# Editing a minibinder against thymidine kinase

The target is thymidine kinase, the enzyme that phosphorylates thymidine. The site spans a helix near its N-terminus, neighboring strands and a long loop toward its C-terminus. The binder has 63 residues and two main helices.

Target sequence: MASLYFTYSAMNAGKSTSLLQVAHNYEERQQHVLLMTPALDDRAGKGRIASRLGIGRDAVSFTHRTDLAAVVRARYMQQAIDCVLIDEAQFLSEEQVWQLSSLADTDNIPVMCYGIRTDAFGNAFPGSAVLLAIADKLVEMKTICHCGRKATMSLRVDEQGNAIRMGQQIAIGGNDRYVSCCRKHWKEAMGLR

Starting binder: GRRRSFRSLEEALEYYEEYFDSYRREFRRDYAPILSPDQVEELFDSYKEENLRAFRDFWAAFR

Backbone model:
Amino acid sequence: MASLYFTYSAMNAGKSTSLLQVAHNYEERQQHVLLMTPALDDRAGKGRIASRLGIGRDAVSFTHRTDLAAVVRARYMQQAIDCVLIDEAQFLSEEQVWQLSSLADTDNIPVMCYGIRTDAFGNAFPGSAVLLAIADKLVEMKTICHCGRKATMSLRVDEQGNAIRMGQQIAIGGNDRYVSCCRKHWKEAMGLR
Amino acid sequence: GRRRSFRSLEEALEYYEEYFDSYRREFRRDYAPILSPDQVEELFDSYKEENLRAFRDFWAAFR
Repeated sequence: MASLYFTYSAMNAGKSTSLLQVAHNYEERQQHVLLMTPALDDRAGKGRIASRLGIGRDAVSFTHRTDLAAVVRARYMQQAIDCVLIDEAQFLSEEQVWQLSSLADTDNIPVMCYGIRTDAFGNAFPGSAVLLAIADKLVEMKTICHCGRKATMSLRVDEQGNAIRMGQQIAIGGNDRYVSCCRKHWKEAMGLR
Repeated sequence: GRRRSFRSLEEALEYYEEYFDSYRREFRRDYAPILSPDQVEELFDSYKEENLRAFRDFWAAFR
């Protein structure tokens, strides 16, 4: 029986590298994967997944309205798919997470979702909340805060390293950096208790 | 005063190395169903290196 996986990290970097290495390993065994990424994520160019190492792959774009099971099944008719890899899975809708589960349950296709849990303001993403609740396997890619405690939060920082808090402009095209920290130091940086 | 106790970047990096050495066993368990042992080590080493680069960038940003 195929499984639904959610791999998550407080660290923004590293997840795409992990996803791309898993994809590579399937292909080394002459197996075929389908990579999917949200249409709103254009850091690597439309329909691509890239690592900080500069290695990238073409991927199928989705929006919150895309029927993911239908897309995968249609592609499967052209070529067998041994695994589906979802980047930025926090942007999935609840319905889409259930669609992916049907690929695992009915089509016997493993689905590996990669993402983060919370936004820069500490709110859970809808896709992440559902994945945390129903995935068969949860894999945390662990890292640590500058203080040595386990990092659980992502802190958005500007070019000077200052925390970007509520009330700062967010319309700029996503070039901000993220650092991982424990919840205590995240709260301190955000001016919270 | 700093909230956490590393005296220097060098001390923090030693702690990072110890943390990731400890974490490697858990990581092997998580990826063993998916990857060969050599592939697990390659993935872990790549992930560890990306974390260390990000951590160094953080120290430069936060002073």

All structures and outcomes here are computed predictions, untested by experiment. A script chooses the edits, and each variant is compared with the parent sequence, the best design up to that point.

## 1. F20V

Problem: What happens when F20V shrinks a side chain in the binder's first helix?

Solution: The variant scores far below the parent sequence and is dropped. F20 rests against target T143, whereas with valine the model cannot place the binder reliably. A short, branched side chain probably cannot fill the ring's space.

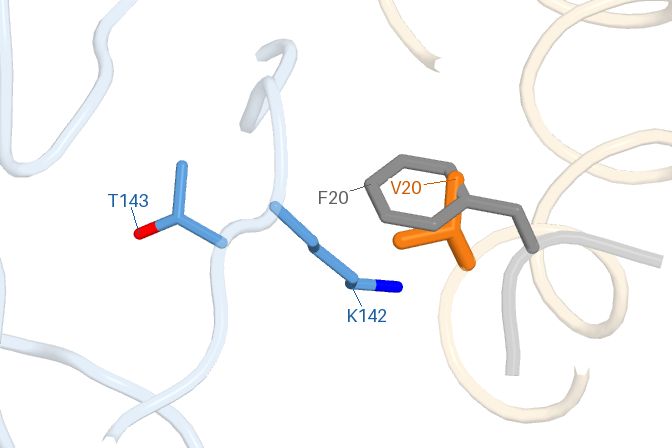
F20V beside target K142 and T143, with the old side chain gray, the new one orange and target residues blue. Only one of the repeated predictions is pictured each time, with dashes for its possible hydrogen bonds; the discussion ignores those that don't recur across predictions.

## 2. A61T

Problem: How does A61T, late in the second helix, affect the design?

Solution: The prediction is essentially unchanged, so the parent sequence stays. Alanine grazes target Q160 and G161, while threonine sits against Q160, and binder Y47 gains contact with target G14. These additions seem to matter little.

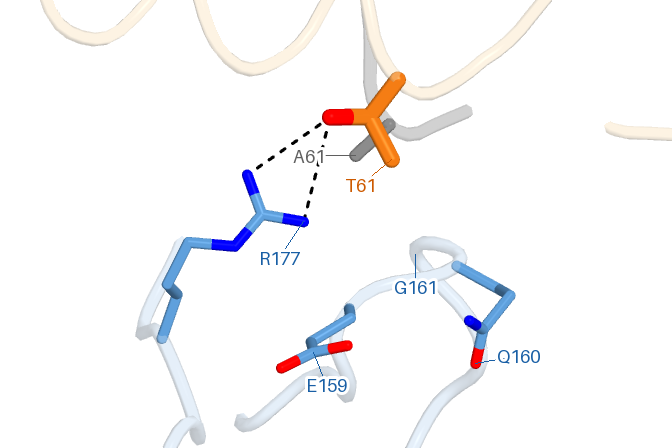
A61T with target E159, Q160, G161 and R177.

## 3. Y23E

Problem: What does an acidic side chain do in the first helix, with Y23E?

Solution: Predicted binding is much weaker, and the edit is discarded. Y23 lies against target K142 and hydrogen-bonds to the backbone of target E140 and K142. The glutamate variant has no dependable binding mode. A charge complementary to lysine apparently cannot replace the ring and its hydroxyl.

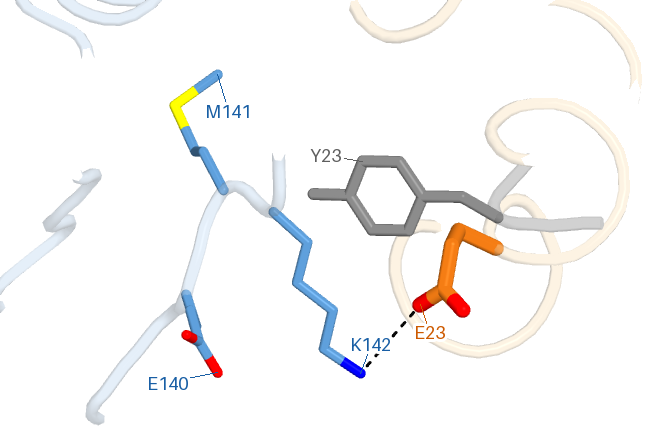
Y23E with target E140, M141 and K142.

## 4. R4L and E50D

Problem: How do R4L, in the opening loop, and E50D, in the second helix, fare together?

Solution: The variant comes out ahead in the prediction, and both edits carry forward. R4 only brushes target C147, and leucine makes no lasting contact. The shorter D50 trades a hydrogen bond to the backbone of target G14 for contact with target A13, while binder A54 leaves target M11. These changes do not clearly explain the gain, and neither edit can be credited alone.

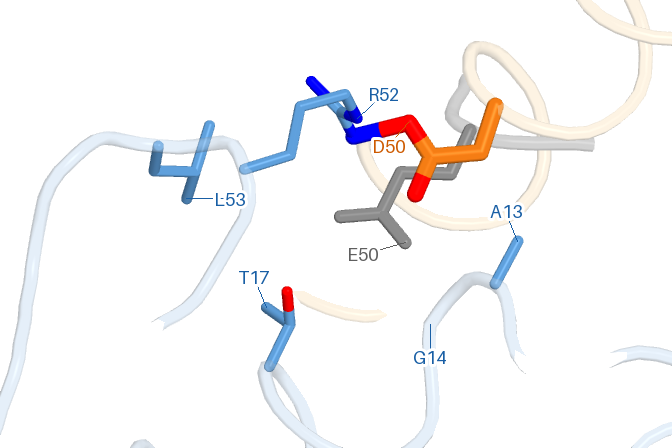
E50D with target A13, G14, T17, R52 and L53.

## 5. L43P and F62H

Problem: What follows from L43P in the second helix and F62H at the binder's tail?

Solution: The variant is far less likely to bind, by the model, and is set aside. L43 sits against target T17 and S18, and F62 against target G161; after the edits, the binder's placement is uncertain. Proline disrupts helices, making it a plausible cause, though it is not tested alone.

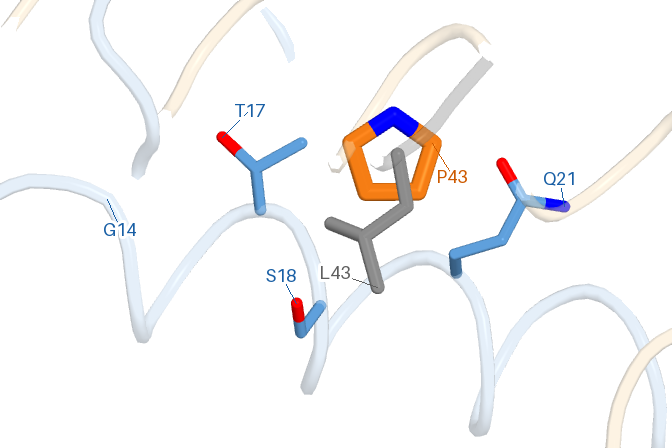
L43P with target G14, T17, S18 and Q21.

## 6. R53E

Problem: What does reversing a charge in the second helix with R53E do?

Solution: It scores below the parent sequence, which stays. Binder R53 is close to target R52, another positive charge, yet glutamate makes only glancing contact there and forms no salt bridge. Relieving repulsion would be expected to help, so the contacts leave this loss unexplained.

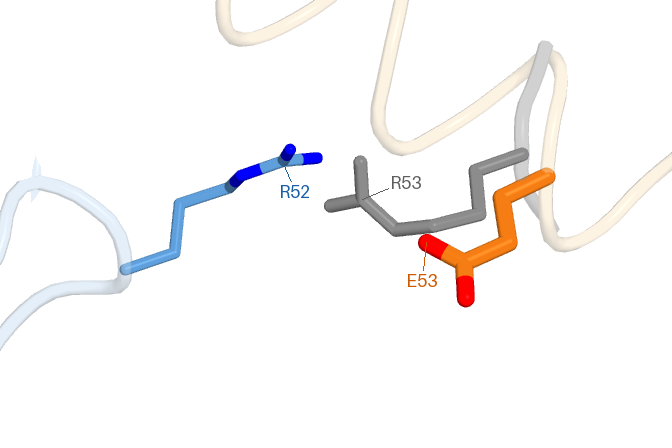
R53E beside target R52.

## 7. F27L

Problem: How does the first helix respond to F27L?

Solution: The variant falls far behind in the prediction and is dropped. F27 only skims target M141, but with leucine the model finds no convincing complex. The ring may support the binder's own fold, which its target contacts would not reveal.

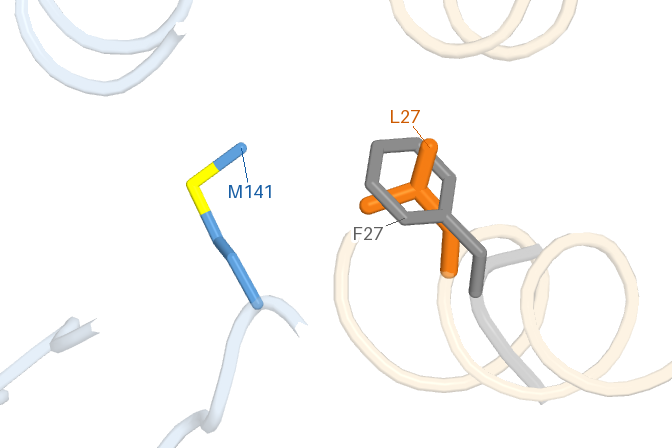
F27L near target M141, with the variant laid onto the earlier design's pose.

## 8. Y19W

Problem: What does a larger ring, Y19W, do in the first helix?

Solution: Predicted binding is stronger, and the edit is kept. Tyrosine covers target T143 and I144, and tryptophan also reaches K142. Its broad indole ring plausibly fits this stretch of loop more fully.

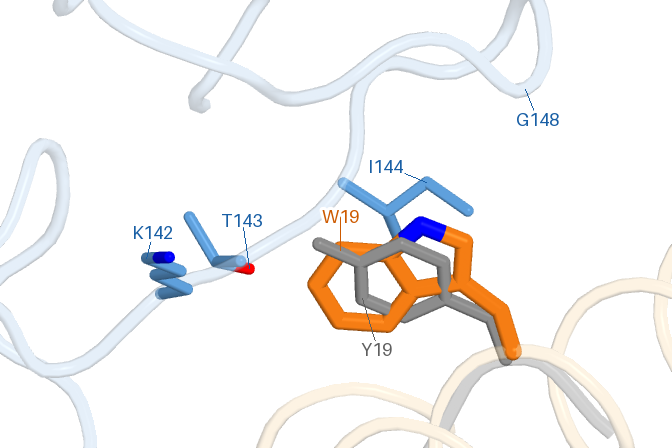
Y19W with target K142, T143, I144 and G148.

## 9. I34M

Problem: What comes of I34M at the end of the first helix?

Solution: The variant scores above the parent sequence and replaces it. Methionine keeps isoleucine's contact with target M112 and its backbone hydrogen bond to target N25, but leaves target V22.

Farther away, binder Y16 gains target H146 and binder F55 gains target I144, while binder F6, Y15 and Y16 lose other contacts on that loop. A flexible, unbranched side chain may let the binder settle differently, though the cause is unclear.

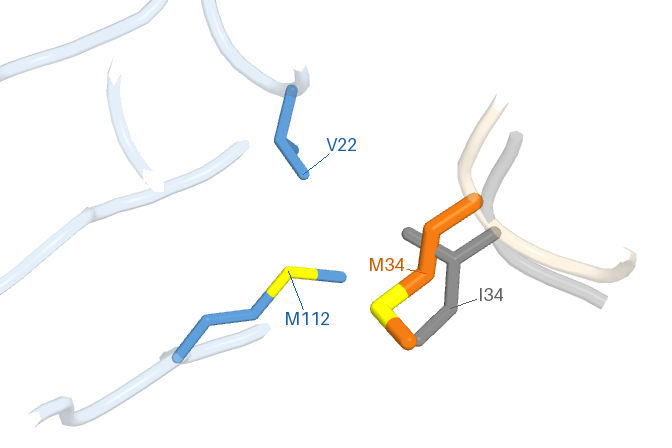
I34M with target V22 and M112.

## 10. R2K and R53Y

Problem: How does the design fare with R2K near the N-terminus and R53Y in the second helix?

Solution: It comes out far behind in the prediction, and neither edit is kept. Position 2 has no stable target contact before or after. Tyrosine removes the positive charge near target R52 but finds no partner. Among other shifts, binder Y16 loses target H146 and binder F20 loses target I144. None of this readily accounts for so large a drop.

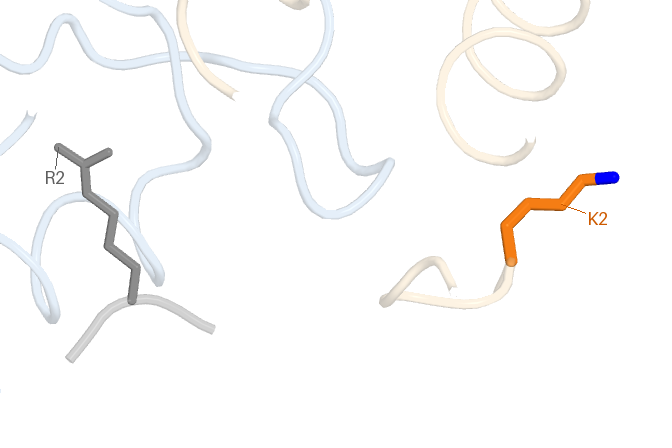
R2K, with the old binder laid onto the new pose and no target residue close enough to draw.

## 11. L35W and L43T

Problem: What happens with L35W between the helices and L43T in the second helix?

Solution: Predicted binding is much weaker, so the parent sequence stands. Position 35 shifts from target Q21 and V22 to V22 and N25. Threonine 43 retains target Q21 and hydrogen-bonds to N25, but gives up leucine's contacts with T17 and S18. Binder M34 also loses its bond to target N25. Added bulk, lost nonpolar packing or both may unseat the binder from this target helix.

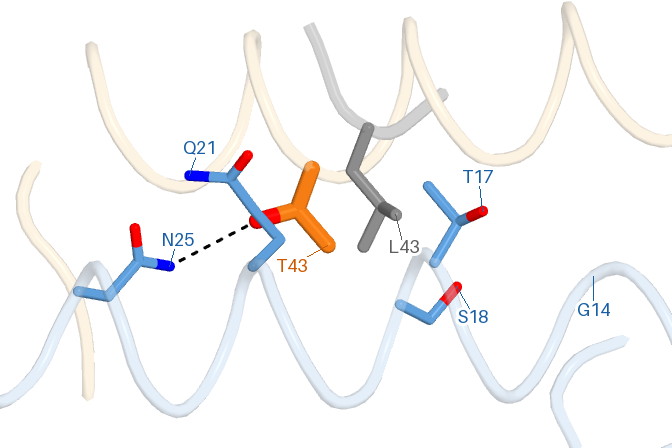
L43T with target G14, T17, S18, Q21 and N25.

## 12. Y47S and R53G

Problem: What is the effect of two smaller residues in the second helix, Y47S and R53G?

Solution: The variant scores far below the parent sequence and is discarded. Y47 lies against target M11, M141 and K142, and hydrogen-bonds to target S9 and the backbone of M141 and K142. Serine just grazes M141, and glycine 53 has no steady partner.

Binder Y15 and Y23 also lose hydrogen bonds, although binder D57 gains a salt bridge to target R177. Losing the tyrosine is a likely cause, but glycine may also loosen the helix.

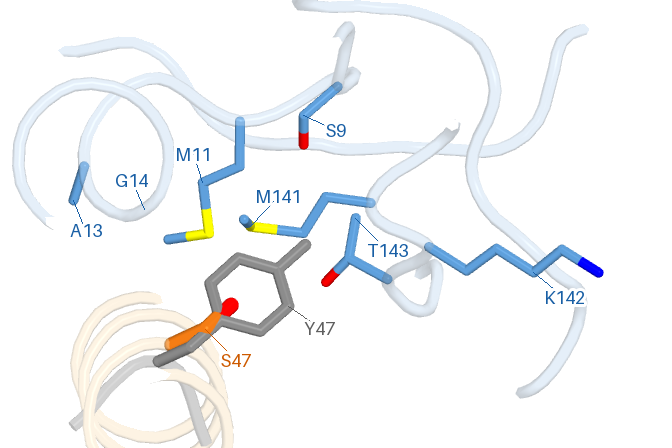
Y47S with target S9, M11, A13, G14 and M141 to T143.

## 13. R3V and R53I

Problem: What if two arginines become nonpolar, through R3V and R53I?

Solution: The variant is less likely to bind, by the model, and is dropped. Valine reaches target R149 where R3 had no regular contact, while isoleucine 53 leaves target R52 without finding another partner. The contacts do not explain the decline. Every replacement of binder R53 has lost ground, though only R53E is tested alone.

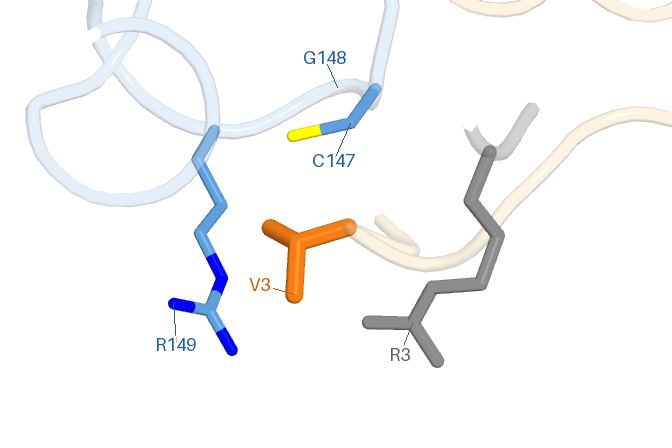
R3V with target C147, G148 and R149, with the old binder laid onto the new pose.

## 14. E26F

Problem: How does swapping a charge for a ring, E26F, affect the first helix?

Solution: Predicted binding is weaker, and glutamate stays. E26 lies against target K142 and forms a salt bridge with it, whereas phenylalanine has no persistent contact. New contacts from binder F6 and Y15 apparently do not offset the lost charge pair.

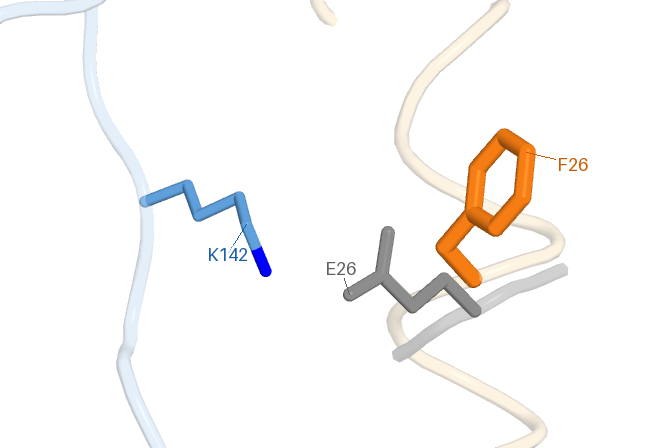
E26F beside target K142.

## 15. R2M and E26I

Problem: What do R2M and E26I produce together?

Solution: The variant comes out behind in the prediction and is not kept. Position 2 still has no steady partner, and isoleucine 26 loses the contact and salt bridge with target K142. The edits are not separated, but the result agrees with E26F in suggesting that this lysine prefers an acidic neighbor.

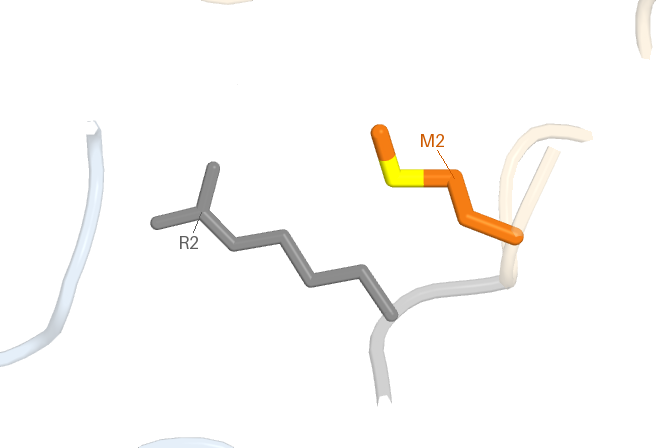
R2M, with the old binder laid onto the new pose and no target residue near enough to show.

## 16. W19F

Problem: What changes when W19F puts a smaller ring in the first helix?

Solution: The variant scores below the parent sequence, so tryptophan remains. Both rings touch target K142, T143 and I144, but amid nearby rearrangements binder Y16 loses target H146 and binder F20 loses target I144. Since tryptophan outranks both tyrosine and phenylalanine, ring size seems to matter more than simply reaching K142.

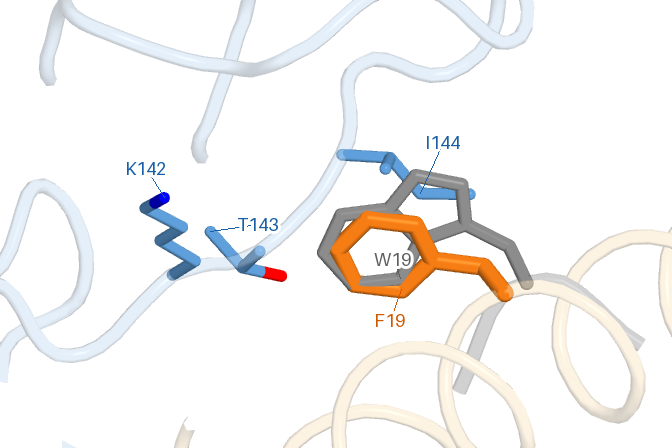
W19F with target K142, T143 and I144.

## 17. Y31F and F55L

Problem: How do Y31F in the first helix and F55L in the second fare?

Solution: The variant is more likely to bind, by the model, and both edits are kept. Without its hydroxyl, the ring at 31 retains target V139 and M141 and adds T7. Leucine 55 keeps target H146 but gives up I144 and C145.

Binder F6 and Y15 regain target G148 and I144, respectively, and binder Y16 trades target H146 for a hydrogen bond to the C145 backbone. Phenylalanine may suit its largely nonpolar surroundings, but either edit could drive the gain.

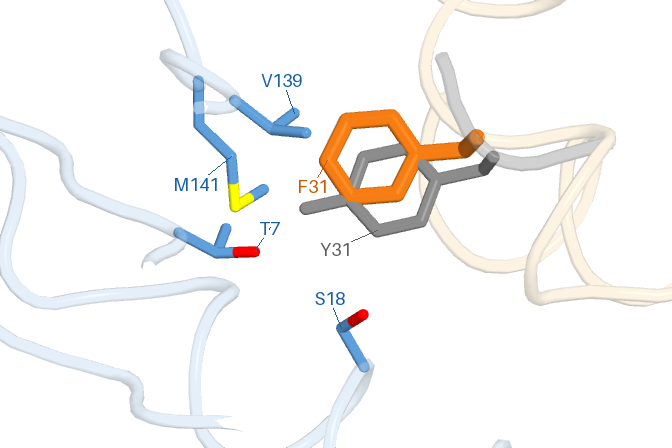
Y31F with target T7, S18, V139 and M141.

## What this target wants from a binder

The best design carries R4L, Y19W, Y31F, I34M, E50D and F55L. It scores far above the starting binder, and the model is confident in its interface.

Final binder: GRRLSFRSLEEALEYYEEWFDSYRREFRRDFAPMLSPDQVEELFDSYKEDNLRALRDFWAAFR

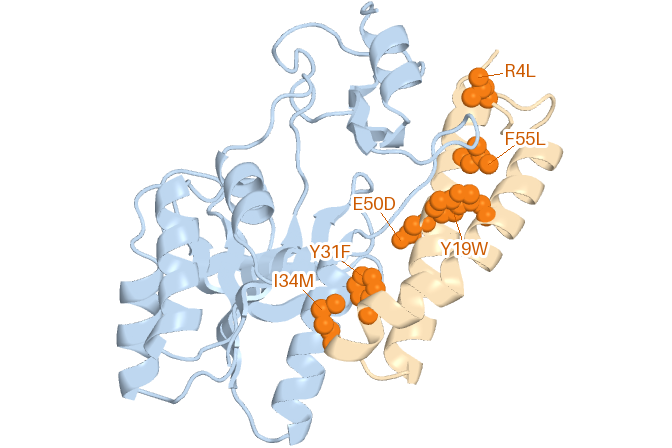
The final complex, with the target pale blue, the binder pale orange and side chains that differ from the start as orange spheres.

The predictions favor aromatic side chains along the target loop from M141 to G148: tryptophan at binder position 19, phenylalanines at 20 and 27, and tyrosines at 23 and 47, whose hydroxyls can bond to exposed backbone. Binder E26 supplies a negative charge for target K142. Binder F6, Y15, Y16 and F58 also cover this loop, though they are never edited.

Beside the target's helix and strands, the modelled interface favors nonpolar residues: methionine at 34 and, on evidence from paired edits, leucines at 35 and 43 and phenylalanine at 31. Binder L4, D50 and L55 likewise arrive only in pairs, so their individual value is unknown.

The predictions argue against shrinking the rings at 19, 20, 23, 27 and 47, making position 26 nonpolar, or putting proline in the second helix. They also favor leaving binder R53 in place, despite its closeness to target R52.